Single-residue swaps in a nanobody designed against sulfiredoxin

The target was sulfiredoxin, with the sequence: MTESVDNFSIHGNSSKEVYDVPLSAINRPLPSALERSKVDEMKQKLNDPSHDLDLTPIDVHHVRYKDEDYYFAFGGCHRWAAHKELERPTIRAKLIETPPSVINSYLGASSPFKK

The starting nanobody, numbered sequentially along its chain, was: QVQLVESGGGVVQPGRSLRLSCAASGFIFDLSKMGWYRQAPGKQRELVASINGDGGDTNYADSVKGRFTISRDNSKNTMYLQMNSLKPEDTAVYYCAKISITVRGLKEEYWGQGTQVTVSS

Predicted starting complex, target first:
Amino acid sequence: MTESVDNFSIHGNSSKEVYDVPLSAINRPLPSALERSKVDEMKQKLNDPSHDLDLTPIDVHHVRYKDEDYYFAFGGCHRWAAHKELERPTIRAKLIETPPSVINSYLGASSPFKK
Amino acid sequence: QVQLVESGGGVVQPGRSLRLSCAASGFIFDLSKMGWYRQAPGKQRELVASINGDGGDTNYADSVKGRFTISRDNSKNTMYLQMNSLKPEDTAVYYCAKISITVRGLKEEYWGQGTQVTVSS
């Protein structure tokens, strides 16, 4: 079954694209050290429509491997935690095209791409 | 090629239990969101339960909440659905699904062939 869908960015600067990425699609394989006050500050910004654009998009690594797409985030833990605690469905992200070898250097023997 | 093979269906009496299994291959299982869907005769296919790659985030249809449990064993590339307190309205073909998200946030679903569950007296 093929589906013809929107394949272009809907943001105004197509050379620096930001996507609304579902939290459920993003893998965070590394532990995070969270500061409660920072998470709470970000939750306040997310709940205030006049400040919702103040949060910098997180970096999400997009890896294509054996014809499938995989997504990783290594930074942005406070923004992530704030979105999770508010049960938001998506988070603003910049997609960084990343070869499997870069993931391998981050995860070592735990990398799913070392096989 | 994504391959999904369901098993464990059958005919059971109301109140009994079944456990469905889905064997998966052709993708990185522990990085992939998975789900169970069902389709009763003459009805639209519906999501029953879903589970993210690390197993930490599960969702259930209201009609099965508290009775069904989705789980996964990433070491065996296998997803499960434990179905307790089965009712006649649970009668359906149950499908294992891989739920993929594209770079543009578009959802693409891959399906197994299904396994029949029939609950009748």

All structures and binding outcomes described here came from computation, not experiment.

The first candidate carried aspartate in place of Ser32, a CDR1 residue that only grazed the target's Tyr70. Its association with the target was predicted to be disfavored relative to the parent, the best design so far, and the swap was dropped. The complex could not be modelled with confidence. A negative charge may have been unwelcome so close to the target's acidic Glu68 and Asp69.

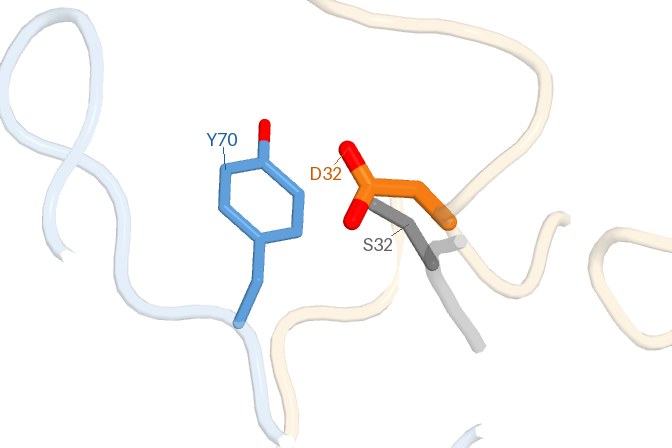
Aspartate (orange) in place of the binder's Ser32 (gray), with the target's Tyr70 in blue. Dashes in these pictures mark polar contacts in a single prediction; some don't hold up in repeat predictions, and the text doesn't count them.

The next candidate had leucine in place of Thr102, which lay in CDR3 and brushed the target's Tyr71. Predicted affinity was essentially flat, and the parent was kept. The leucine rested against the target's Asp69. Elsewhere, the binder's Asn52 met the target's Ser24, and the binder's Tyr110 formed a hydrogen bond to the target's Glu68. Why these added contacts brought no benefit was unclear.

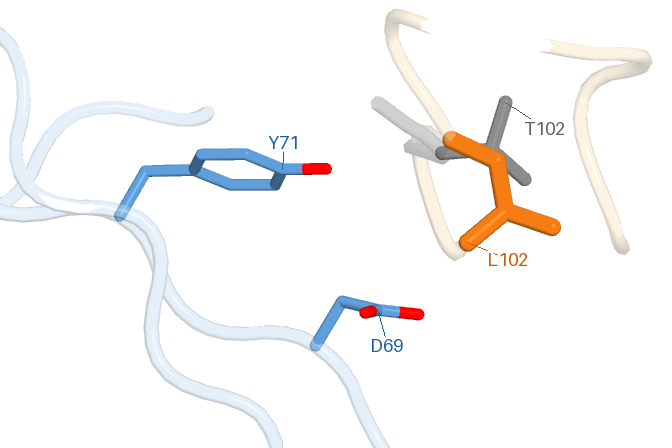
Leucine in place of Thr102, with the target's Asp69 and Tyr71.

Phenylalanine was then tried in place of Ile28. This CDR1 residue nestled against the target's Tyr65, Tyr70 and Pro112 and made a backbone hydrogen bond to Tyr70. Introduced into the parent, the swap loosened predicted binding and was not retained. No reliable pose emerged, possibly because a rigid aromatic ring was too large for the space among those target residues.

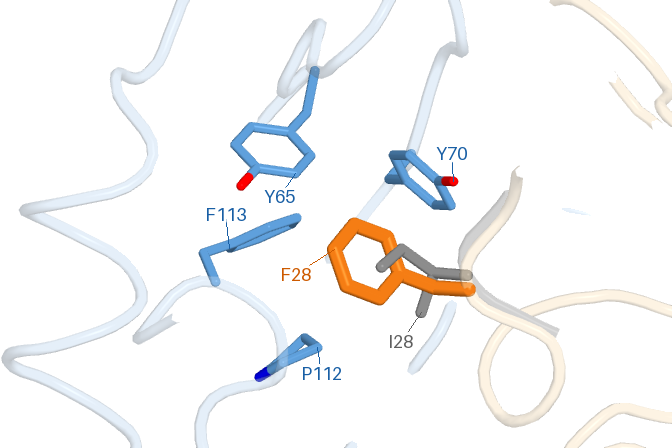
Phenylalanine in place of Ile28, with the target's Tyr65, Tyr70, Pro112 and Phe113.

Another candidate put phenylalanine in place of Leu106, a CDR3 residue with no lasting contact with the target. Against the parent, it was a likely tie in predicted binding, so leucine stayed. The phenylalanine also found no stable partner, which suggested that extra hydrophobic surface at this position had nothing to bury itself against.

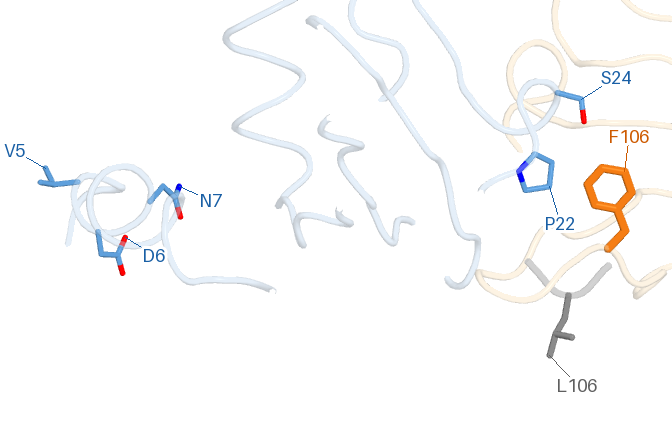
Phenylalanine in place of Leu106, with the target's Val5, Asp6, Asn7, Pro22 and Ser24.

In CDR1, tyrosine was placed at the position of Ser32, which lightly touched the target's Tyr70. The variant was predicted to bind worse than the parent and was set aside. Its position on the target was uncertain, so no new contacts could be assigned. A broad, inflexible ring may have been hard to accommodate beside the target's own tyrosine.

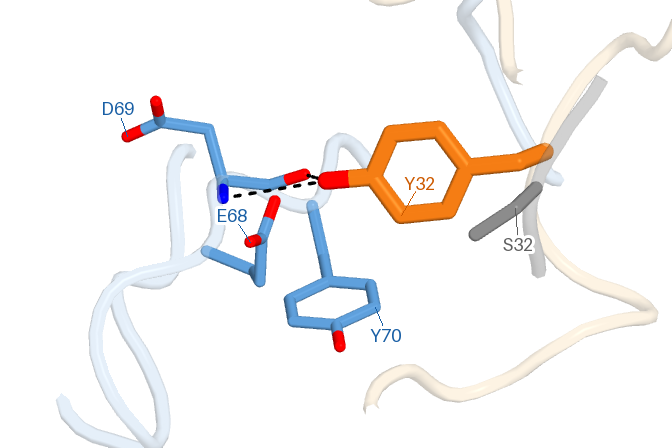
Tyrosine in place of Ser32, with the target's Glu68, Asp69 and Tyr70.

The neighboring CDR1 position received aspartate in place of Lys33, which had only marginal contact with the target's Ser24. For this binder, modelled association was on par with the parent, and lysine remained. The aspartate lay against Ser24 and hydrogen-bonded to it, and the pose shifted. The binder's Ile101 reached the target's Tyr71, but its Val103 left the target's Tyr71 and Leu95, and its Arg104 lost a hydrogen bond to the target's Tyr19. The gains and losses plausibly cancelled.

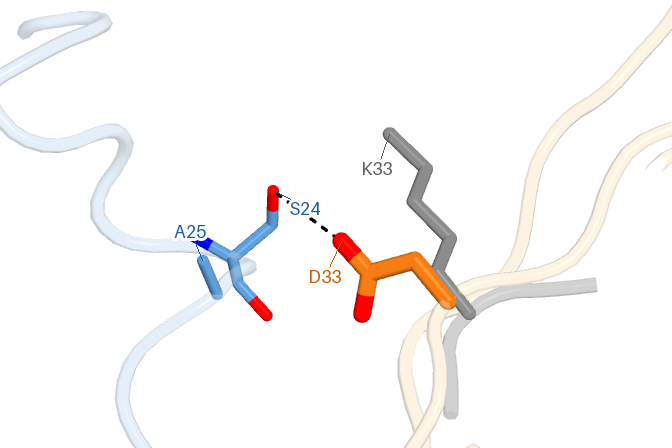
Aspartate in place of Lys33, with the target's Ser24 and Ala25.

Asparagine was next tested in place of Arg104, the CDR3 residue that both leaned on and hydrogen-bonded to the target's Tyr19. Computed affinity went down, and the parent stood. The candidate had no dependable bound structure. Asparagine is much shorter than arginine and may have failed to reach Tyr19, a contact that this parent perhaps needed to steady CDR3.

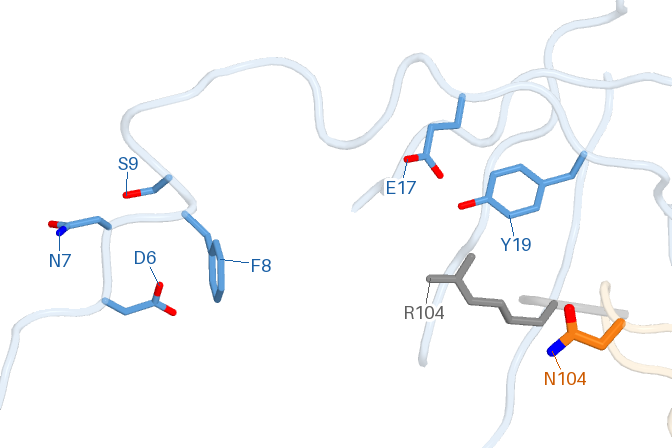
Asparagine in place of Arg104, with the target's Asp6, Asn7, Phe8, Ser9, Glu17 and Tyr19.

A further candidate carried isoleucine in place of Phe27, a CDR1 residue that skimmed the target's Glu68 and Tyr70. Built into the parent, the swap weakened modelled binding and was discarded. No trustworthy pose was obtained, and the faint original contacts did not explain the loss. In many antibody domains an aromatic residue here supports the CDR1 loop, so the effect may have been indirect.

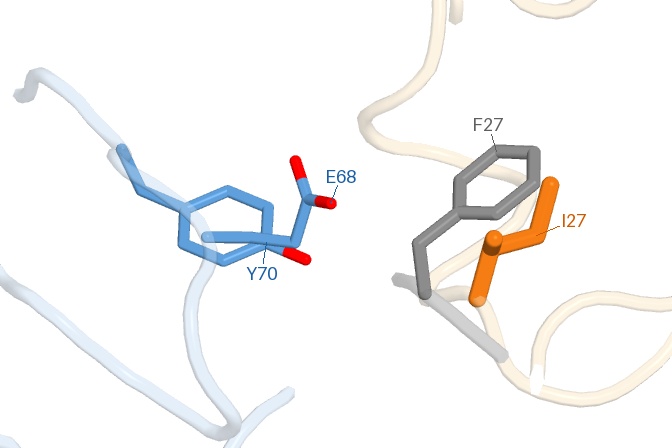
Isoleucine in place of Phe27, with the target's Glu68 and Tyr70.

Phenylalanine was then introduced in place of Ile101, which extended from CDR3 onto the target's Pro22 and Ala25. Against the parent, this candidate won on predicted binding by a large margin and became the new parent. The phenylalanine kept both contacts, extended to the target's Ser24 and made a backbone hydrogen bond to the target's Tyr71. The binder's Tyr110 gained a hydrogen bond to the target's Glu68, while the binder's Arg104 let go of the target's Tyr19. The larger, flatter side chain probably covered the patch around Pro22 and Ala25 more fully and may have helped seat the CDR3 backbone.

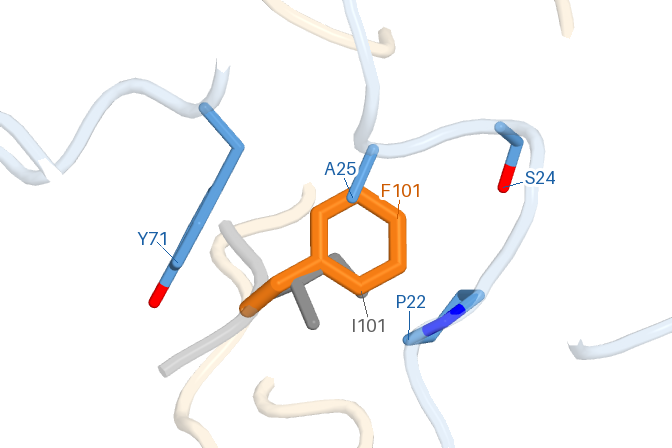
Phenylalanine in place of Ile101, with the target's Pro22, Ser24, Ala25 and Tyr71.

On the parent now carrying Phe101, serine was tried in place of Asp57, a CDR2 residue that formed a salt bridge with the target's Lys84. The variant was expected to bind about equally well and was not carried forward. Serine made no persistent contact, and a hydrogen bond between the binder's Lys33 and the target's Ser24 also disappeared. The salt bridge apparently contributed little, as is common for charge pairs that compete with water.

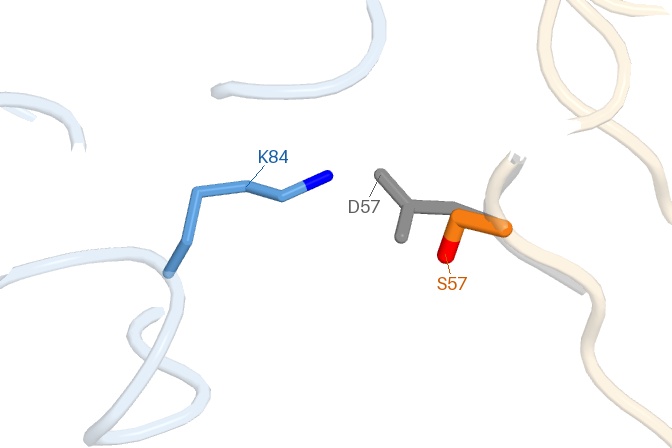
Serine in place of Asp57, with the target's Lys84.

The following candidate had methionine in place of Ile28, which in this parent sat among the target's Tyr65, Tyr70, Pro112 and Phe113. Its computed association was less favorable than the parent's, and isoleucine was retained. Methionine kept the backbone hydrogen bond to Tyr70 and most of the packing, but lost Phe113. New backbone hydrogen bonds, from the binder's Leu31 to the target's Asn27 and from the binder's Val103 to the target's Tyr71, did not compensate. Together with the phenylalanine result at position 28, this suggested a preference for a compact, branched side chain.

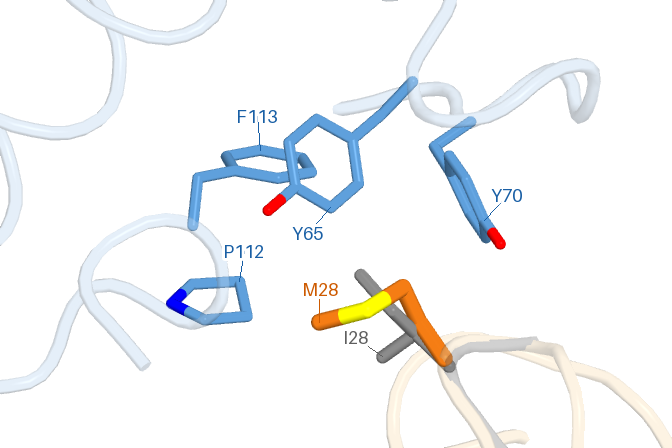
Methionine in place of Ile28, with the target's Tyr65, Tyr70, Pro112 and Phe113.

In CDR3, alanine was tested in place of Ser100, which made glancing contact with the target's Glu68. Predicted affinity held about level, leaving the parent unchanged. Alanine had no consistent contact with the target, and the binder's Val103 lost its packing against the target's Tyr19. Neither that contact nor the serine hydroxyl appeared to matter much.

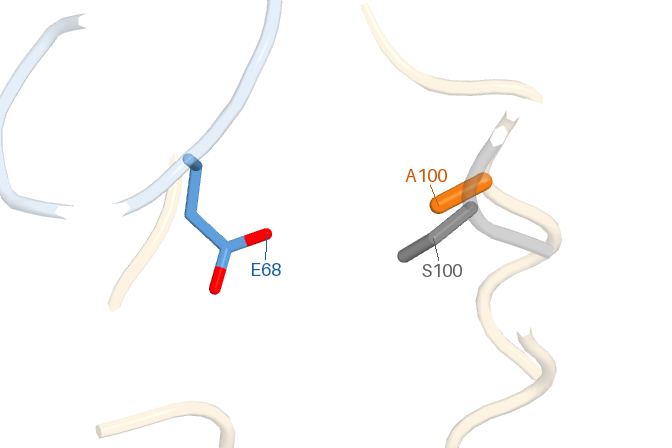
Alanine in place of Ser100, with the target's Glu68.

Valine was next put in place of Ile28, within the same cluster of the target's Tyr65, Tyr70, Pro112 and Phe113. Made in the parent, the swap roughly preserved predicted binding and was not adopted. Valine lost Pro112 but retained the aromatic neighbors and the backbone hydrogen bond to Tyr70. Like isoleucine, and unlike methionine or phenylalanine, valine branches at the beta carbon. That shape may have mattered more here than total hydrophobic bulk.

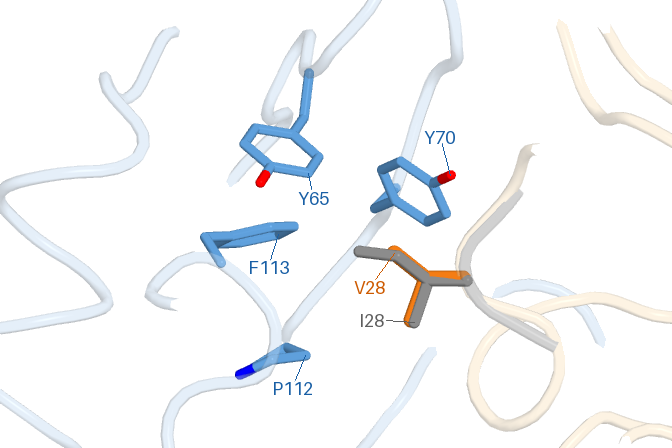
Valine in place of Ile28, with the target's Tyr65, Tyr70, Pro112 and Phe113.

Another candidate carried histidine in place of Tyr110, the CDR3 residue hydrogen-bonded to the target's Glu68. It likely tied with the parent on computed binding, and tyrosine stayed. Histidine did not engage the target steadily. However, the binder's Val103 gained packing against the target's His62 and a backbone hydrogen bond to the target's Tyr71, and the binder's Leu31 gained one to the target's Asn27. Either the lost bond was minor or these contacts offset it.

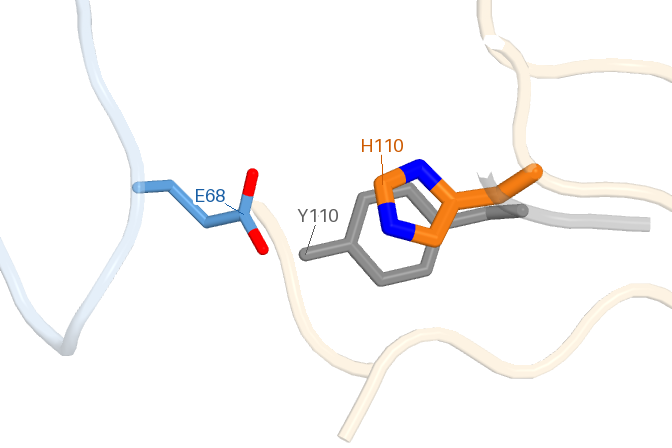
Histidine in place of Tyr110, with the target's Glu68.

Arginine was then tried in place of Ser32, which still sat at the edge of the target's Tyr70. This variant was predicted to bind better and took over as the parent. The arginine formed a salt bridge with the target's Glu68, hydrogen-bonded to the backbone of the target's Asp69 and lay along Tyr70. The pose shifted, and the binder's Thr102 and Val103 both gained backbone hydrogen bonds to the target's Tyr71. Val103 moved from the target's Tyr19 and Leu95 to its His62, and the binder's Tyr110 released Glu68. A long, flexible, positively charged side chain probably suited this acidic stretch in a way that aspartate and tyrosine could not, although those were tested on an earlier parent.

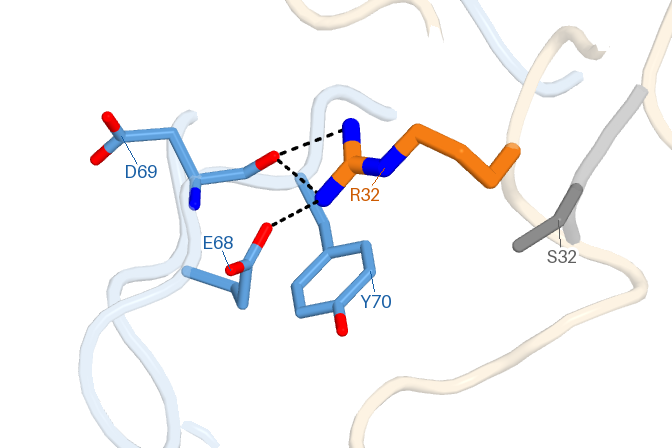
Arginine in place of Ser32, with the target's Glu68, Asp69 and Tyr70.

With Arg32 and Phe101 retained, the binder received tyrosine in place of Thr102, which now made a backbone hydrogen bond to the target's Tyr71. Predicted association was comparable to that of the parent, and threonine was kept. The tyrosine lacked that bond and only grazed the target's Asp69, while the binder's Val103 traded the target's His62 for its Tyr19. As with leucine earlier, the identity of the side chain at position 102 seemed to count for little.

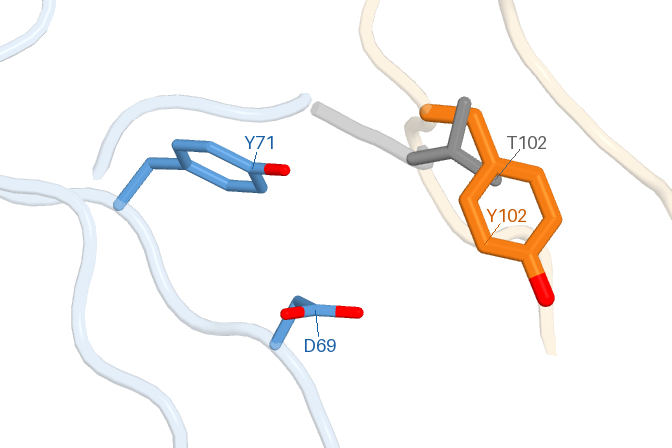
Tyrosine in place of Thr102, with the target's Asp69 and Tyr71.

In CDR2, isoleucine was tested in place of Asp57, the salt-bridge partner of the target's Lys84. Computed affinity rose, and the candidate became the parent. The pose shifted, with isoleucine settling against Leu23, Ser24, Trp80 and Lys84, all in helical parts of the target. Leucine, tryptophan and the hydrocarbon stem of lysine offer a nonpolar surface that an aspartate is poorly suited to cover. Because removing the charge with serine had been neutral, the gain most likely came from the added hydrophobic packing.

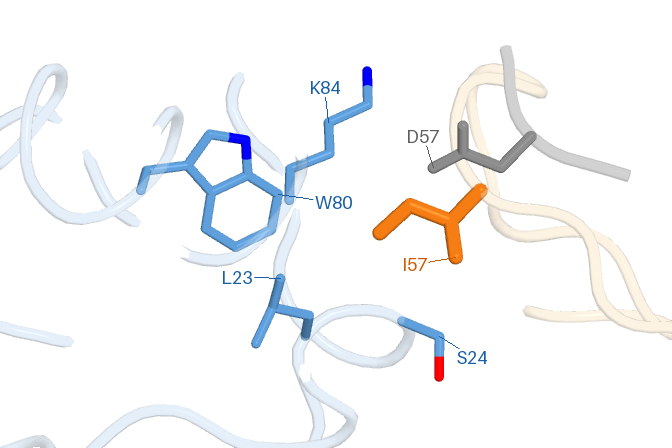
Isoleucine in place of Asp57, with the target's Leu23, Ser24, Trp80 and Lys84.

Leucine was then introduced in place of Arg104 in CDR3, which in this parent had no stable contact with the target. The swap left modelled binding about where it was and was not kept. Leucine likewise stayed clear of the target. The contrast with the earlier asparagine swap probably reflected the different parent, since the arginine had then been holding the target's Tyr19 and now had no such role.

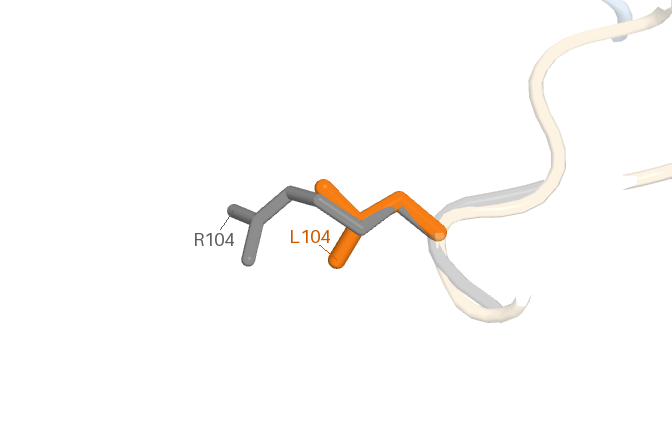
Leucine in place of Arg104, with the parent overlaid on the candidate's pose and no target residue near enough to be drawn.

Alanine was tried in place of Leu31, a CDR1 residue that lay against the target's Asn27, Tyr70, Phe72, Pro112 and Phe113 and made a backbone hydrogen bond to Asn27. Against the parent, the prediction was a likely draw on binding, and leucine remained. Alanine kept the hydrogen bond but packed only against Tyr70 and Pro112. Meanwhile, the binder's Asp30 formed a salt bridge with the target's Lys115, its Asn52 hydrogen-bonded to the backbone of the target's Ile26, and its Gly53 made a backbone hydrogen bond to the target's Asn27. These polar contacts may have made up for the lost packing.

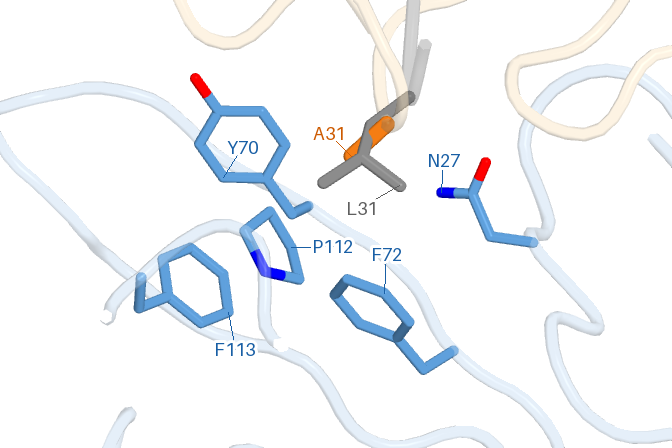
Alanine in place of Leu31, with the target's Asn27, Tyr70, Phe72, Pro112 and Phe113.

The best design overall combined arginine in place of Ser32, isoleucine in place of Asp57 and phenylalanine in place of Ile101. It was predicted to bind far better than the starting nanobody, and its interface was modelled with confidence.

Its sequence was: QVQLVESGGGVVQPGRSLRLSCAASGFIFDLRKMGWYRQAPGKQRELVASINGDGGITNYADSVKGRFTISRDNSKNTMYLQMNSLKPEDTAVYYCAKISFTVRGLKEEYWGQGTQVTVSS

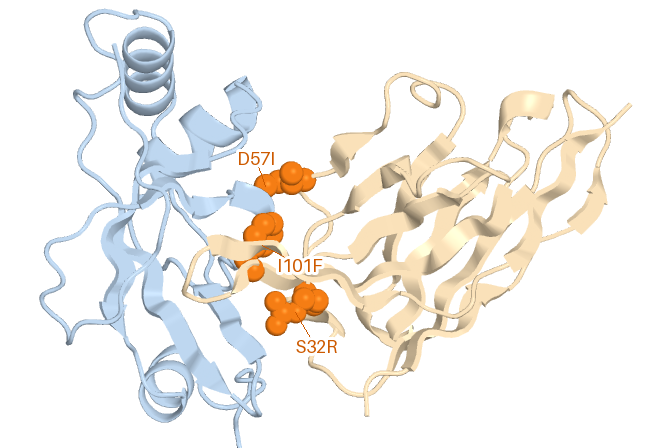
The whole final complex, with the target in pale blue, the binder in pale orange and the side chains that differ from the start as orange spheres.

Taken together, the predictions favored a binder that engaged sulfiredoxin through all three CDRs. In CDR3, an aromatic ring at position 101, laid over the target's Pro22 and Ala25, gave the largest gain. In the final complex it was accompanied by backbone hydrogen bonds from positions 101 and 102 to the target's Tyr71, by Val103 against the target's His62, and by a salt bridge from Lys98 to the target's Glu68. In CDR2, a hydrophobic side chain at position 57, against the target's Leu23 and Trp80, was preferred to a salt bridge. In CDR1, the predictions favored arginine at position 32, facing the target's Glu68 and Asp69, and a compact beta-branched residue, isoleucine or valine, at position 28 among the target's aromatic rings. The binder's Leu31 shared that surface, although alanine could stand in for it.

The predictions disfavored phenylalanine or methionine at binder position 28, aspartate or tyrosine at 32, isoleucine at 27, and asparagine at 104 while the arginine there still reached the target's Tyr19. The swaps tried at binder positions 33, 100, 102, 106 and 110 made little difference. Added contacts alone did not reliably raise predicted affinity, which improved where a new side chain appeared to match the shape and chemistry of the surface facing it.